# An antibody Fv against ribosomal protein bS6

The binder covered a largely helical surface of small ribosomal subunit protein bS6 from Lactobacillus acetotolerans, where hydrophobic side chains lay among charged ones. All structures and outcomes here were computed, with the effect of each sequence change inferred from a modelled complex and never measured.

Target sequence: MATTKYEITYIIKPDVDEESKKAIVDKYDKVIADNDGTMVESKDWGKRHFAYEIDKYREGVYHIMTFTADNVKAVNEFDRLSKIDNAVLRSMTVKLDK

Starting Fv: VH: DVQLQESGPSLVKPSQTLSLTCSVTGDSVRYFLWSWIRKFPGNRLEYMGYVFLPLSEYYNPSLKSRISITRDTSKNQYYLDLNSVTTEDTATYYCANDLQRYWGQGTLVTVSA VL: DIVLTQSPATLSVTPGNSVSLSCRASQSVSKYLHWYQQKSHESPRLLIKFISTLASGIPSRFSGSGSGTDFTLSINSVETEDFGMYFCQQDNDRPFTFGGGTKLEIK

Predicted complex (target, then binder):
Amino acid sequence: MATTKYEITYIIKPDVDEESKKAIVDKYDKVIADNDGTMVESKDWGKRHFAYEIDKYREGVYHIMTFTADNVKAVNEFDRLSKIDNAVLRSMTVKLDK
Amino acid sequence: DVQLQESGPSLVKPSQTLSLTCSVTGDSVRYFLWSWIRKFPGNRLEYMGYVFLPLSEYYNPSLKSRISITRDTSKNQYYLDLNSVTTEDTATYYCANDLQRYWGQGTLVTVSA
Amino acid sequence: DIVLTQSPATLSVTPGNSVSLSCRASQSVSKYLHWYQQKSHESPRLLIKFISTLASGIPSRFSGSGSGTDFTLSINSVETEDFGMYFCQQDNDRPFTFGGGTKLEIK
């Protein structure tokens, strides 16, 4: 595969403390790096309210990773791990053009 | 490289608690997914549960009231406790990391009167 | 619980021939289907993750295919070191489950 740019947005539960939030962000940054991804940007987009409840929450903390990769290993590993992470409410992966 | 090594008793009596230790070198048990898997006589594998740090844990419903997985980051170890064992818990127990790409050697635990 | 059914239970093969091992899931496991090899007196090792991605260090004679509920592990030109047990595993839904295994043995 040619080099592809990805954007992963994931939402952390709002009641997670700052130390745990940092650990979660560091964990997923490492998942990208360990699975052939090259991080371009990893940024906190802040707490935001939802239009409807997600698992009894009406808000969450958004985090956005932008990275490049030559294969799907990082995307696949993120998807697998985030599904079993109690701290992650939702995630979305977008393949970016260019 | 990451290495995992199980340790604990090889013989446990029915109704007792089976307690196993996984000692880890080459990575910290503070982060990521750390699991226990067992293999019964006859080659059936069972995923027992995991801790996925910092805040997640999971126990197989078949074991939920009997199982606990804990860790000690200062010793770089994580633990399995399985309460109220019966002869049906006789198996080889493995500790494993990530998508089970690093496994311990396995330790046979026999439960008999 | 998602049941993974592997067939055949035992497969006898002469080295140099190719084989295919089947794993069927009781419901869709999406891409979350992985294959392990366990040789006698060894711990399991990961062969293939996400249906078709070879794990690091695994020879290219191993390949995986399938989708949804039907999956295949193929070994082109079986070598003597390939004999042993093969397990499929899913982590789409908890509890995570393994197939019953296929024993690959010398004919």

Heavy- and light-chain residues carry the prefixes H: and L:, and target residues carry none. Numbering runs sequentially along each chain and follows no antibody scheme.

At the start, the heavy chain lay across K27, V31, L81 and I84 and reached the loop at D85 and N86, while the light chain covered N76 to I84. Each mutant was made from the working design, the best so far, and compared with it.

## H:L33I + L:Y32V + L:K49S

The predicted affinity of this mutant fell far below that of the starting design. H:L33 had rested against I84 and L:Y32 against R80 and K83, while the framework residue L:K49 only grazed N35. The mutant could not be placed reliably, so its contacts were unknown. Branching near the backbone and the loss of a broad ring may both have spoiled the fit.

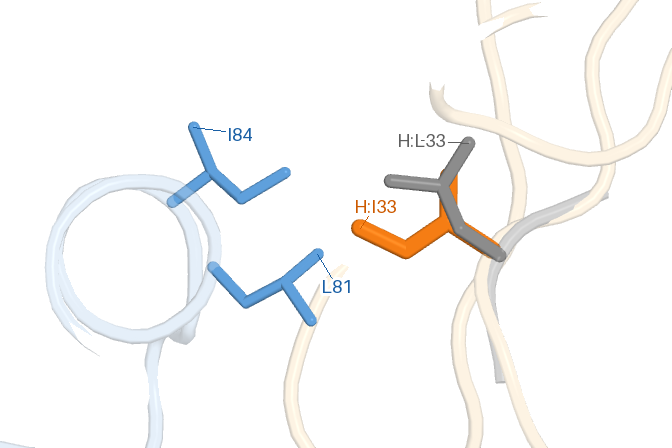
H:L33I near L81 and I84, laid onto the earlier pose, with the old side chain gray, the new one orange and target residues blue. These views use one predicted model apiece and draw its polar contacts as dashes; the description keeps to bonds found in a majority of the models.

## H:F52G + L:F50H

With these replacements, the Fv was predicted to bind far more loosely. H:F52 had bridged K27, L81, I84 and D85, and L:F50 had covered N76, E77 and R80. No dependable pose emerged. Glycine removed a side chain outright and histidine offered a smaller, more polar ring, so nonpolar contact was probably lost on both chains.

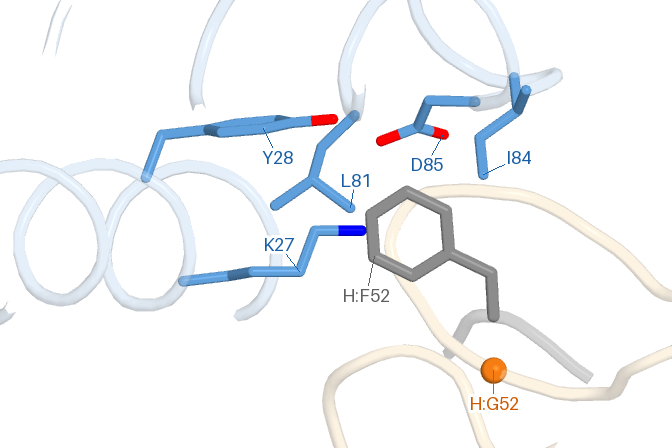
H:F52G laid onto the earlier pose, with K27, Y28, L81, I84 and D85.

## H:L33Y + H:Y50F

One would expect this mutant to bind far more weakly than the working design. Both original residues had touched I84, and the new arrangement remained uncertain. Tyrosine may have crowded the space at H:33, or the hydroxyl of H:Y50 may have mattered, but the pair did not separate these possibilities.

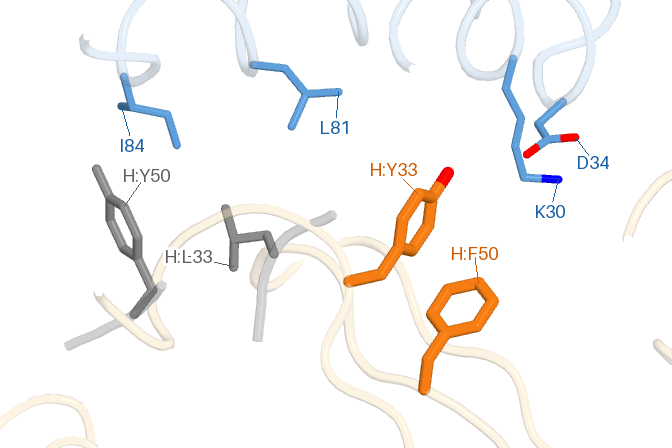
H:L33Y + H:Y50F with K30, D34, L81 and I84.

## H:L55S + L:K31E + L:Y32D

Predicted affinity declined steeply, and the model found no convincing complex. H:L55 had met V16, L:K31 had formed a hydrogen bond to N76 and a salt bridge with D79, and L:Y32 had lain against R80 and K83. Two new acids near D79 plausibly turned attraction into repulsion, while serine offered V16 little hydrophobic surface.

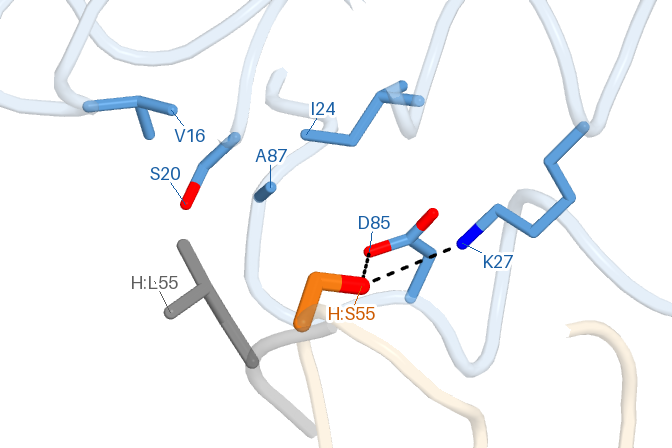
H:L55S with V16, S20, I24, K27, D85 and A87.

## H:Y50K + H:L53F

This pair was computed to loosen binding greatly. H:Y50 had contacted I84, and H:L53 had made a backbone hydrogen bond to K27. The mutant's position was unresolved. A charged lysine seemed a poor partner for I84, and the bulkier phenylalanine could have shifted the loop backbone.

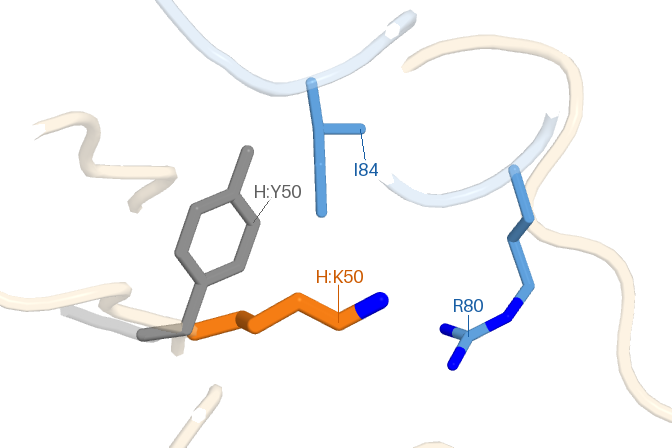
H:Y50K laid onto the earlier pose, with R80 and I84.

## H:F32Y + H:F52I + L:N92Y

Weaker binding was expected of this mutant, a plain decline but not a drastic one. H:F32 had touched K27, K30 and V31. Tyrosine there kept V31 and added a hydrogen bond to D34, while neighboring H:Y31 took up K27 and K30. L:Y92 preserved the backbone hydrogen bond to K83 and also leaned on that residue.

H:I52 still met K27, I84 and D85 but no longer reached L81. Contacts from H:L55 to V16 and from the side of H:S56 against N86 also lapsed. A looser seat for CDR-H2 may have outweighed the gains.

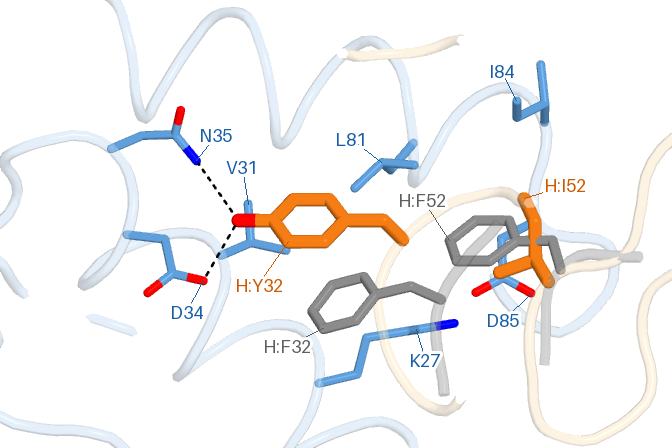
H:F52I + H:F32Y with K27, V31, D34, L81, I84 and D85.

## H:L33I + H:L53I + L:Y32N

The affinity forecast showed a large drop, with no trustworthy pose. The original residues had supplied contact with I84, the backbone bond to K27, and cover for R80 and K83, respectively. Asparagine could not match a tyrosine's flat surface. H:L33I had again appeared alongside the loss of L:Y32, so their effects remained entangled.

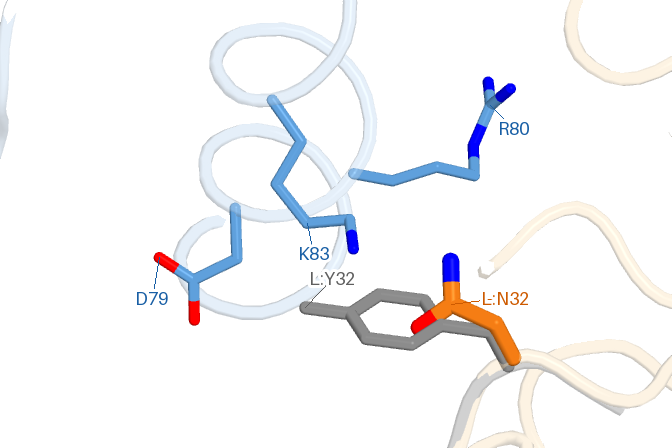
L:Y32N laid onto the earlier pose, with D79, R80 and K83.

## H:F52L + L:T53A

Here the prediction was for much looser binding, and the interface could not be defined. L:T53 had only brushed K73, whereas H:F52 had sat centrally between K27 and L81, I84 and D85. The leucine was therefore the likelier cause, which suggested that hydrophobicity alone did not stand in for the ring's shape and reach.

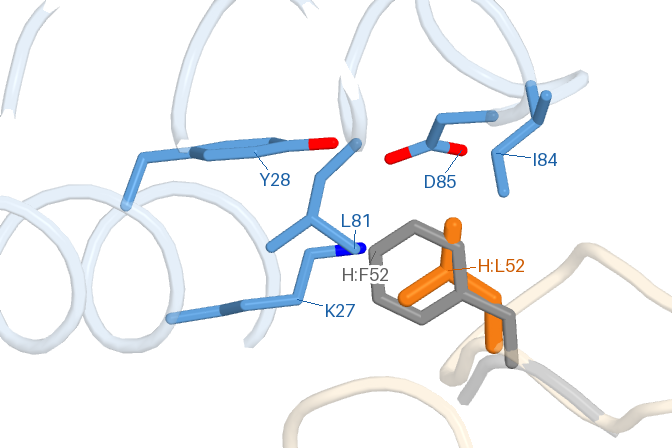
H:F52L with K27, Y28, L81, I84 and D85.

## H:L55V + H:R101K + L:D91S

One would expect far weaker binding from this combination, which gave no reliable placement. H:L55 had reached V16, H:R101 had stood near the like-charged R80, and L:D91 had formed a salt bridge with R80. Serine removed that countercharge while lysine kept a positive charge nearby. The shorter valine may also have fallen short of V16.

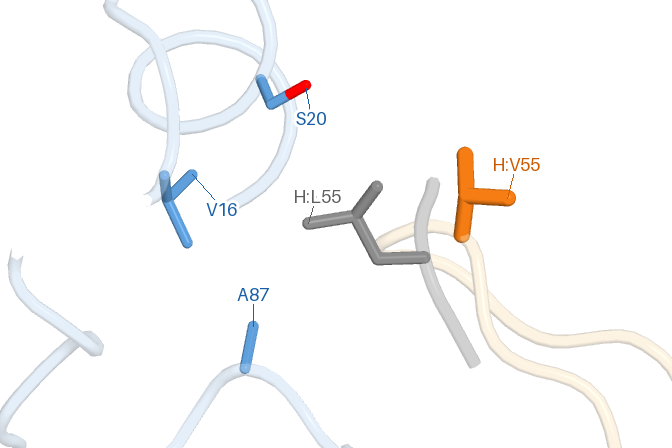
H:L55V laid onto the earlier pose, with V16, S20 and A87.

## H:Y50K + H:S56V

Modelled affinity fell sharply, and the complex was again ill defined. H:S56 had made hydrogen bonds to D85 and the backbone of N86, and valine lacked a hydroxyl for such bonding. Lysine once more replaced the ring beside I84, so either replacement could have been responsible.

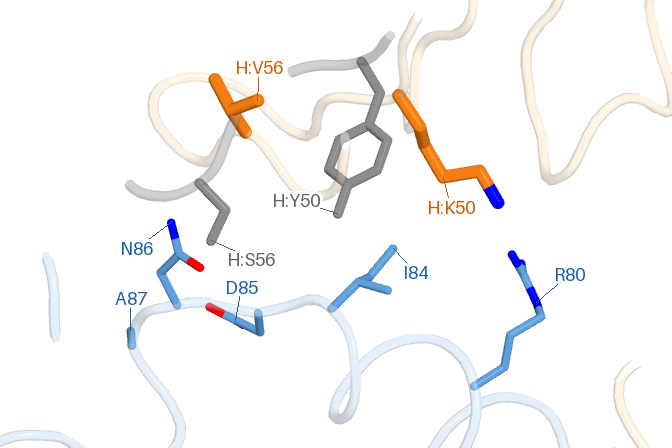
H:S56V + H:Y50K laid onto the earlier pose, with R80, I84, D85, N86 and A87.

## H:F32Y + L:K49H

This mutant was predicted to bind more tightly and became the working design. In place of phenylalanine's contacts with K27, K30 and V31, H:Y32 lay against V31, D34 and L81 and formed a hydrogen bond to D34. H:Y31 met K27, and H:D27 gained a salt bridge with K30, although it also approached the like-charged D34. H:F52 and L:F96 lost touch with I84.

L:K49 had scarcely reached N35, and L:H49 made no lasting contact. The tyrosine, pairing a nonpolar ring with a donor for D34, was thus the more plausible source of the gain, though it was never tested alone.

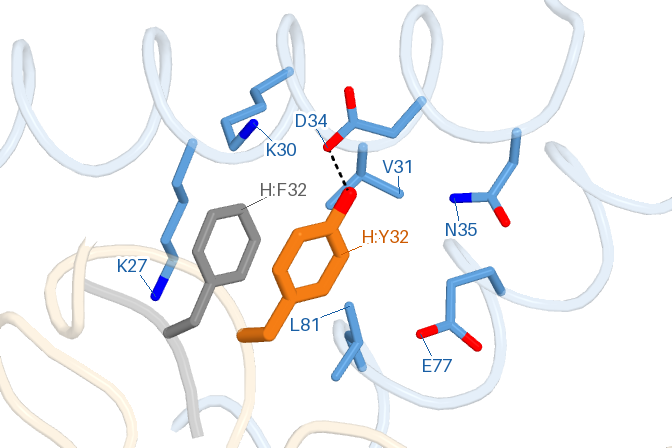
H:F32Y with K27, K30, V31, D34 and L81.

## H:D27K + L:Y32M

Against the new working design, one would expect this mutant to bind far more weakly. H:D27 had paired with K30 while sitting near D34, and L:Y32 had rested on R80 and K83. No credible pose was obtained. Lysine might have suited D34 but would have opposed K30, and flexible methionine lacked both the ring and the hydroxyl of tyrosine.

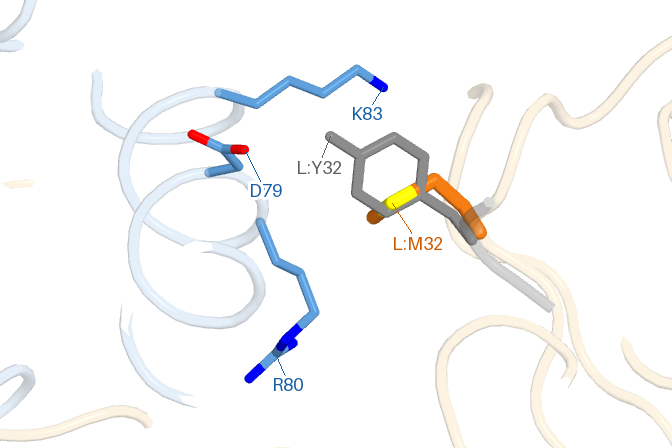
L:Y32M laid onto the earlier pose, with D79, R80 and K83.

## H:D98N + H:L99F + L:N92L

Predicted affinity improved, and all three replacements were carried forward. H:D98 had formed a salt bridge with R80 but sat close to the acidic E77. Neutral H:N98 gave up the bridge and made a hydrogen bond to E77. H:L99 had touched only R80, whereas H:F99 extended over R80, L81 and I84. L:L92 lost the asparagine's hydrogen bonds to K83 and made no stable contact.

Elsewhere, H:F52 regained I84 and L:Y32 formed a hydrogen bond to D79. H:L33 left L81, H:R101 lost a salt bridge with E77, and L:D91 kept its bridge to R80 but no longer pressed against it. Fuller cover of the hydrophobic patch and relief of repulsion probably outweighed the losses, although no replacement was isolated.

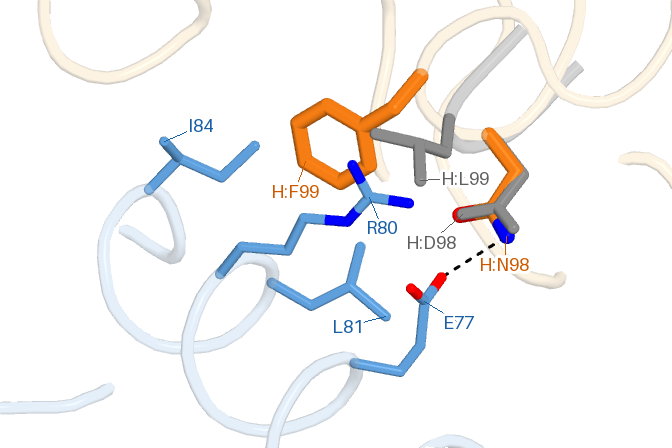
H:L99F + H:D98N with E77, R80, L81 and I84.

## H:F52D + H:R101L + L:K31L

The model predicted much looser binding for this mutant. H:F52 had contacted K27, Y28, L81, I84 and D85. Aspartate exchanged these contacts for a salt bridge with K27 and an unfavorable approach to D85. L:L31 lost the hydrogen bond to N76, and H:L101 made no persistent contact where arginine had skimmed N35.

H:L53 and H:P54 came away from K27, and H:N98 lost its bond to E77. New contacts from H:Y31 to D26, and from L:H34 and L:D91 to R80, did not compensate. A salt bridge appeared to be a poor exchange for the central ring.

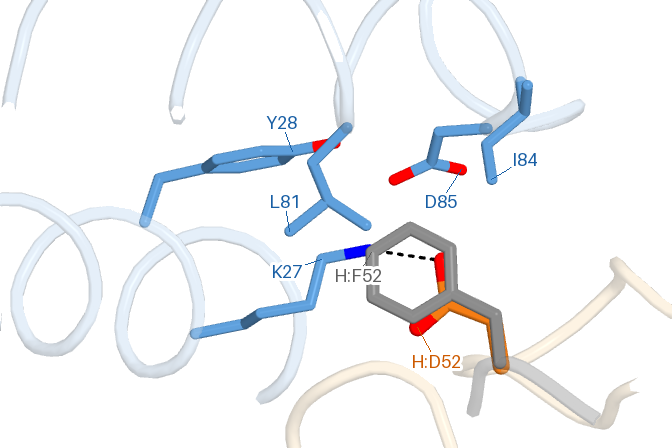
H:F52D with K27, Y28, L81, I84 and D85.

## H:Y32L + L:Y32H

Far weaker binding would be expected of this pair, for which no pose was well supported. H:Y32 had covered V31 and L81 and bonded to D34, while L:Y32 had bonded to D79. Leucine had no donor to offer D34, and the shorter histidine may not have reached D79.

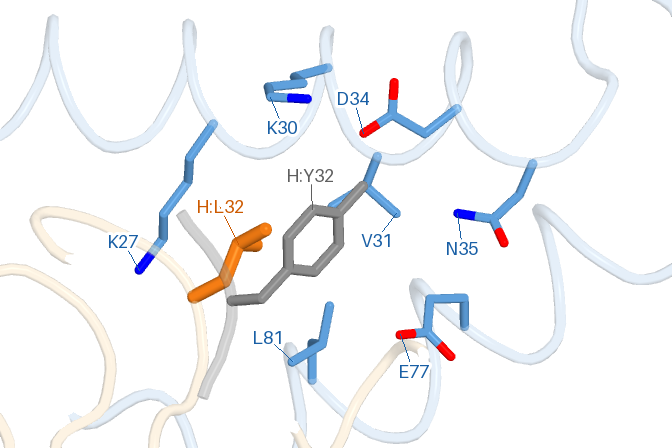
H:Y32L laid onto the earlier pose, with K27, K30, V31, D34 and L81.

## The resulting design

The best design overall carried H:F32Y + H:D98N + H:L99F + L:K49H + L:N92L. It was predicted to bind far better than the starting Fv, through a confidently modelled interface.

Final Fv: VH: DVQLQESGPSLVKPSQTLSLTCSVTGDSVRYYLWSWIRKFPGNRLEYMGYVFLPLSEYYNPSLKSRISITRDTSKNQYYLDLNSVTTEDTATYYCANNFQRYWGQGTLVTVSA VL: DIVLTQSPATLSVTPGNSVSLSCRASQSVSKYLHWYQQKSHESPRLLIHFISTLASGIPSRFSGSGSGTDFTLSINSVETEDFGMYFCQQDLDRPFTFGGGTKLEIK

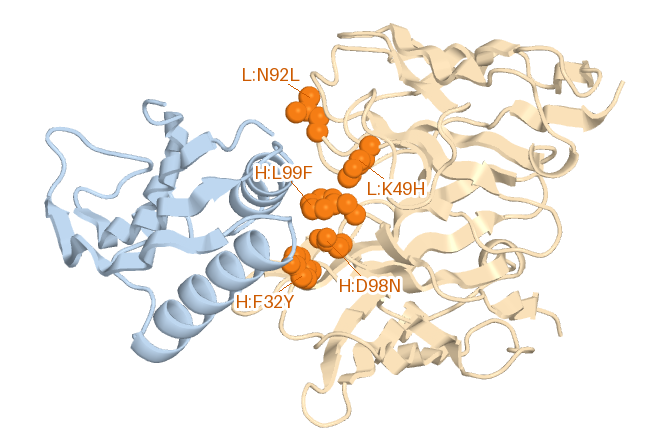
The whole final complex, with the target pale blue, the binder pale orange and side chains that differ from the start shown as orange spheres.

## What the target wanted

The predictions favored aromatic cover for L81 and I84, with phenylalanine at H:52 and H:99, flanked by H:L33 and H:Y50. Around this center they favored matched polar partners: tyrosine at H:32 for D34 and at L:32 for D79, neutral asparagine at H:98 for E77, and aspartate at H:27 for K30 and at L:91 for R80. The best model also kept L:K31 bonded to N76, L:F50 over N76 and R80, and a CDR-H2 loop that held K27 through the H:L53 backbone, V16 through H:L55 and N86 through a small hydroxyl residue at H:56.

Every mutant that replaced H:F52, L:Y32, H:L33 or H:Y50 was predicted to bind less well. The predictions also argued against putting charge beside I84, reversing charges that faced D79 or K30, and shortening H:L55. Since replacements always came in groups, these preferences remained inferences, and L:H49 and L:L92, which made no steady target contact, may simply have been passengers.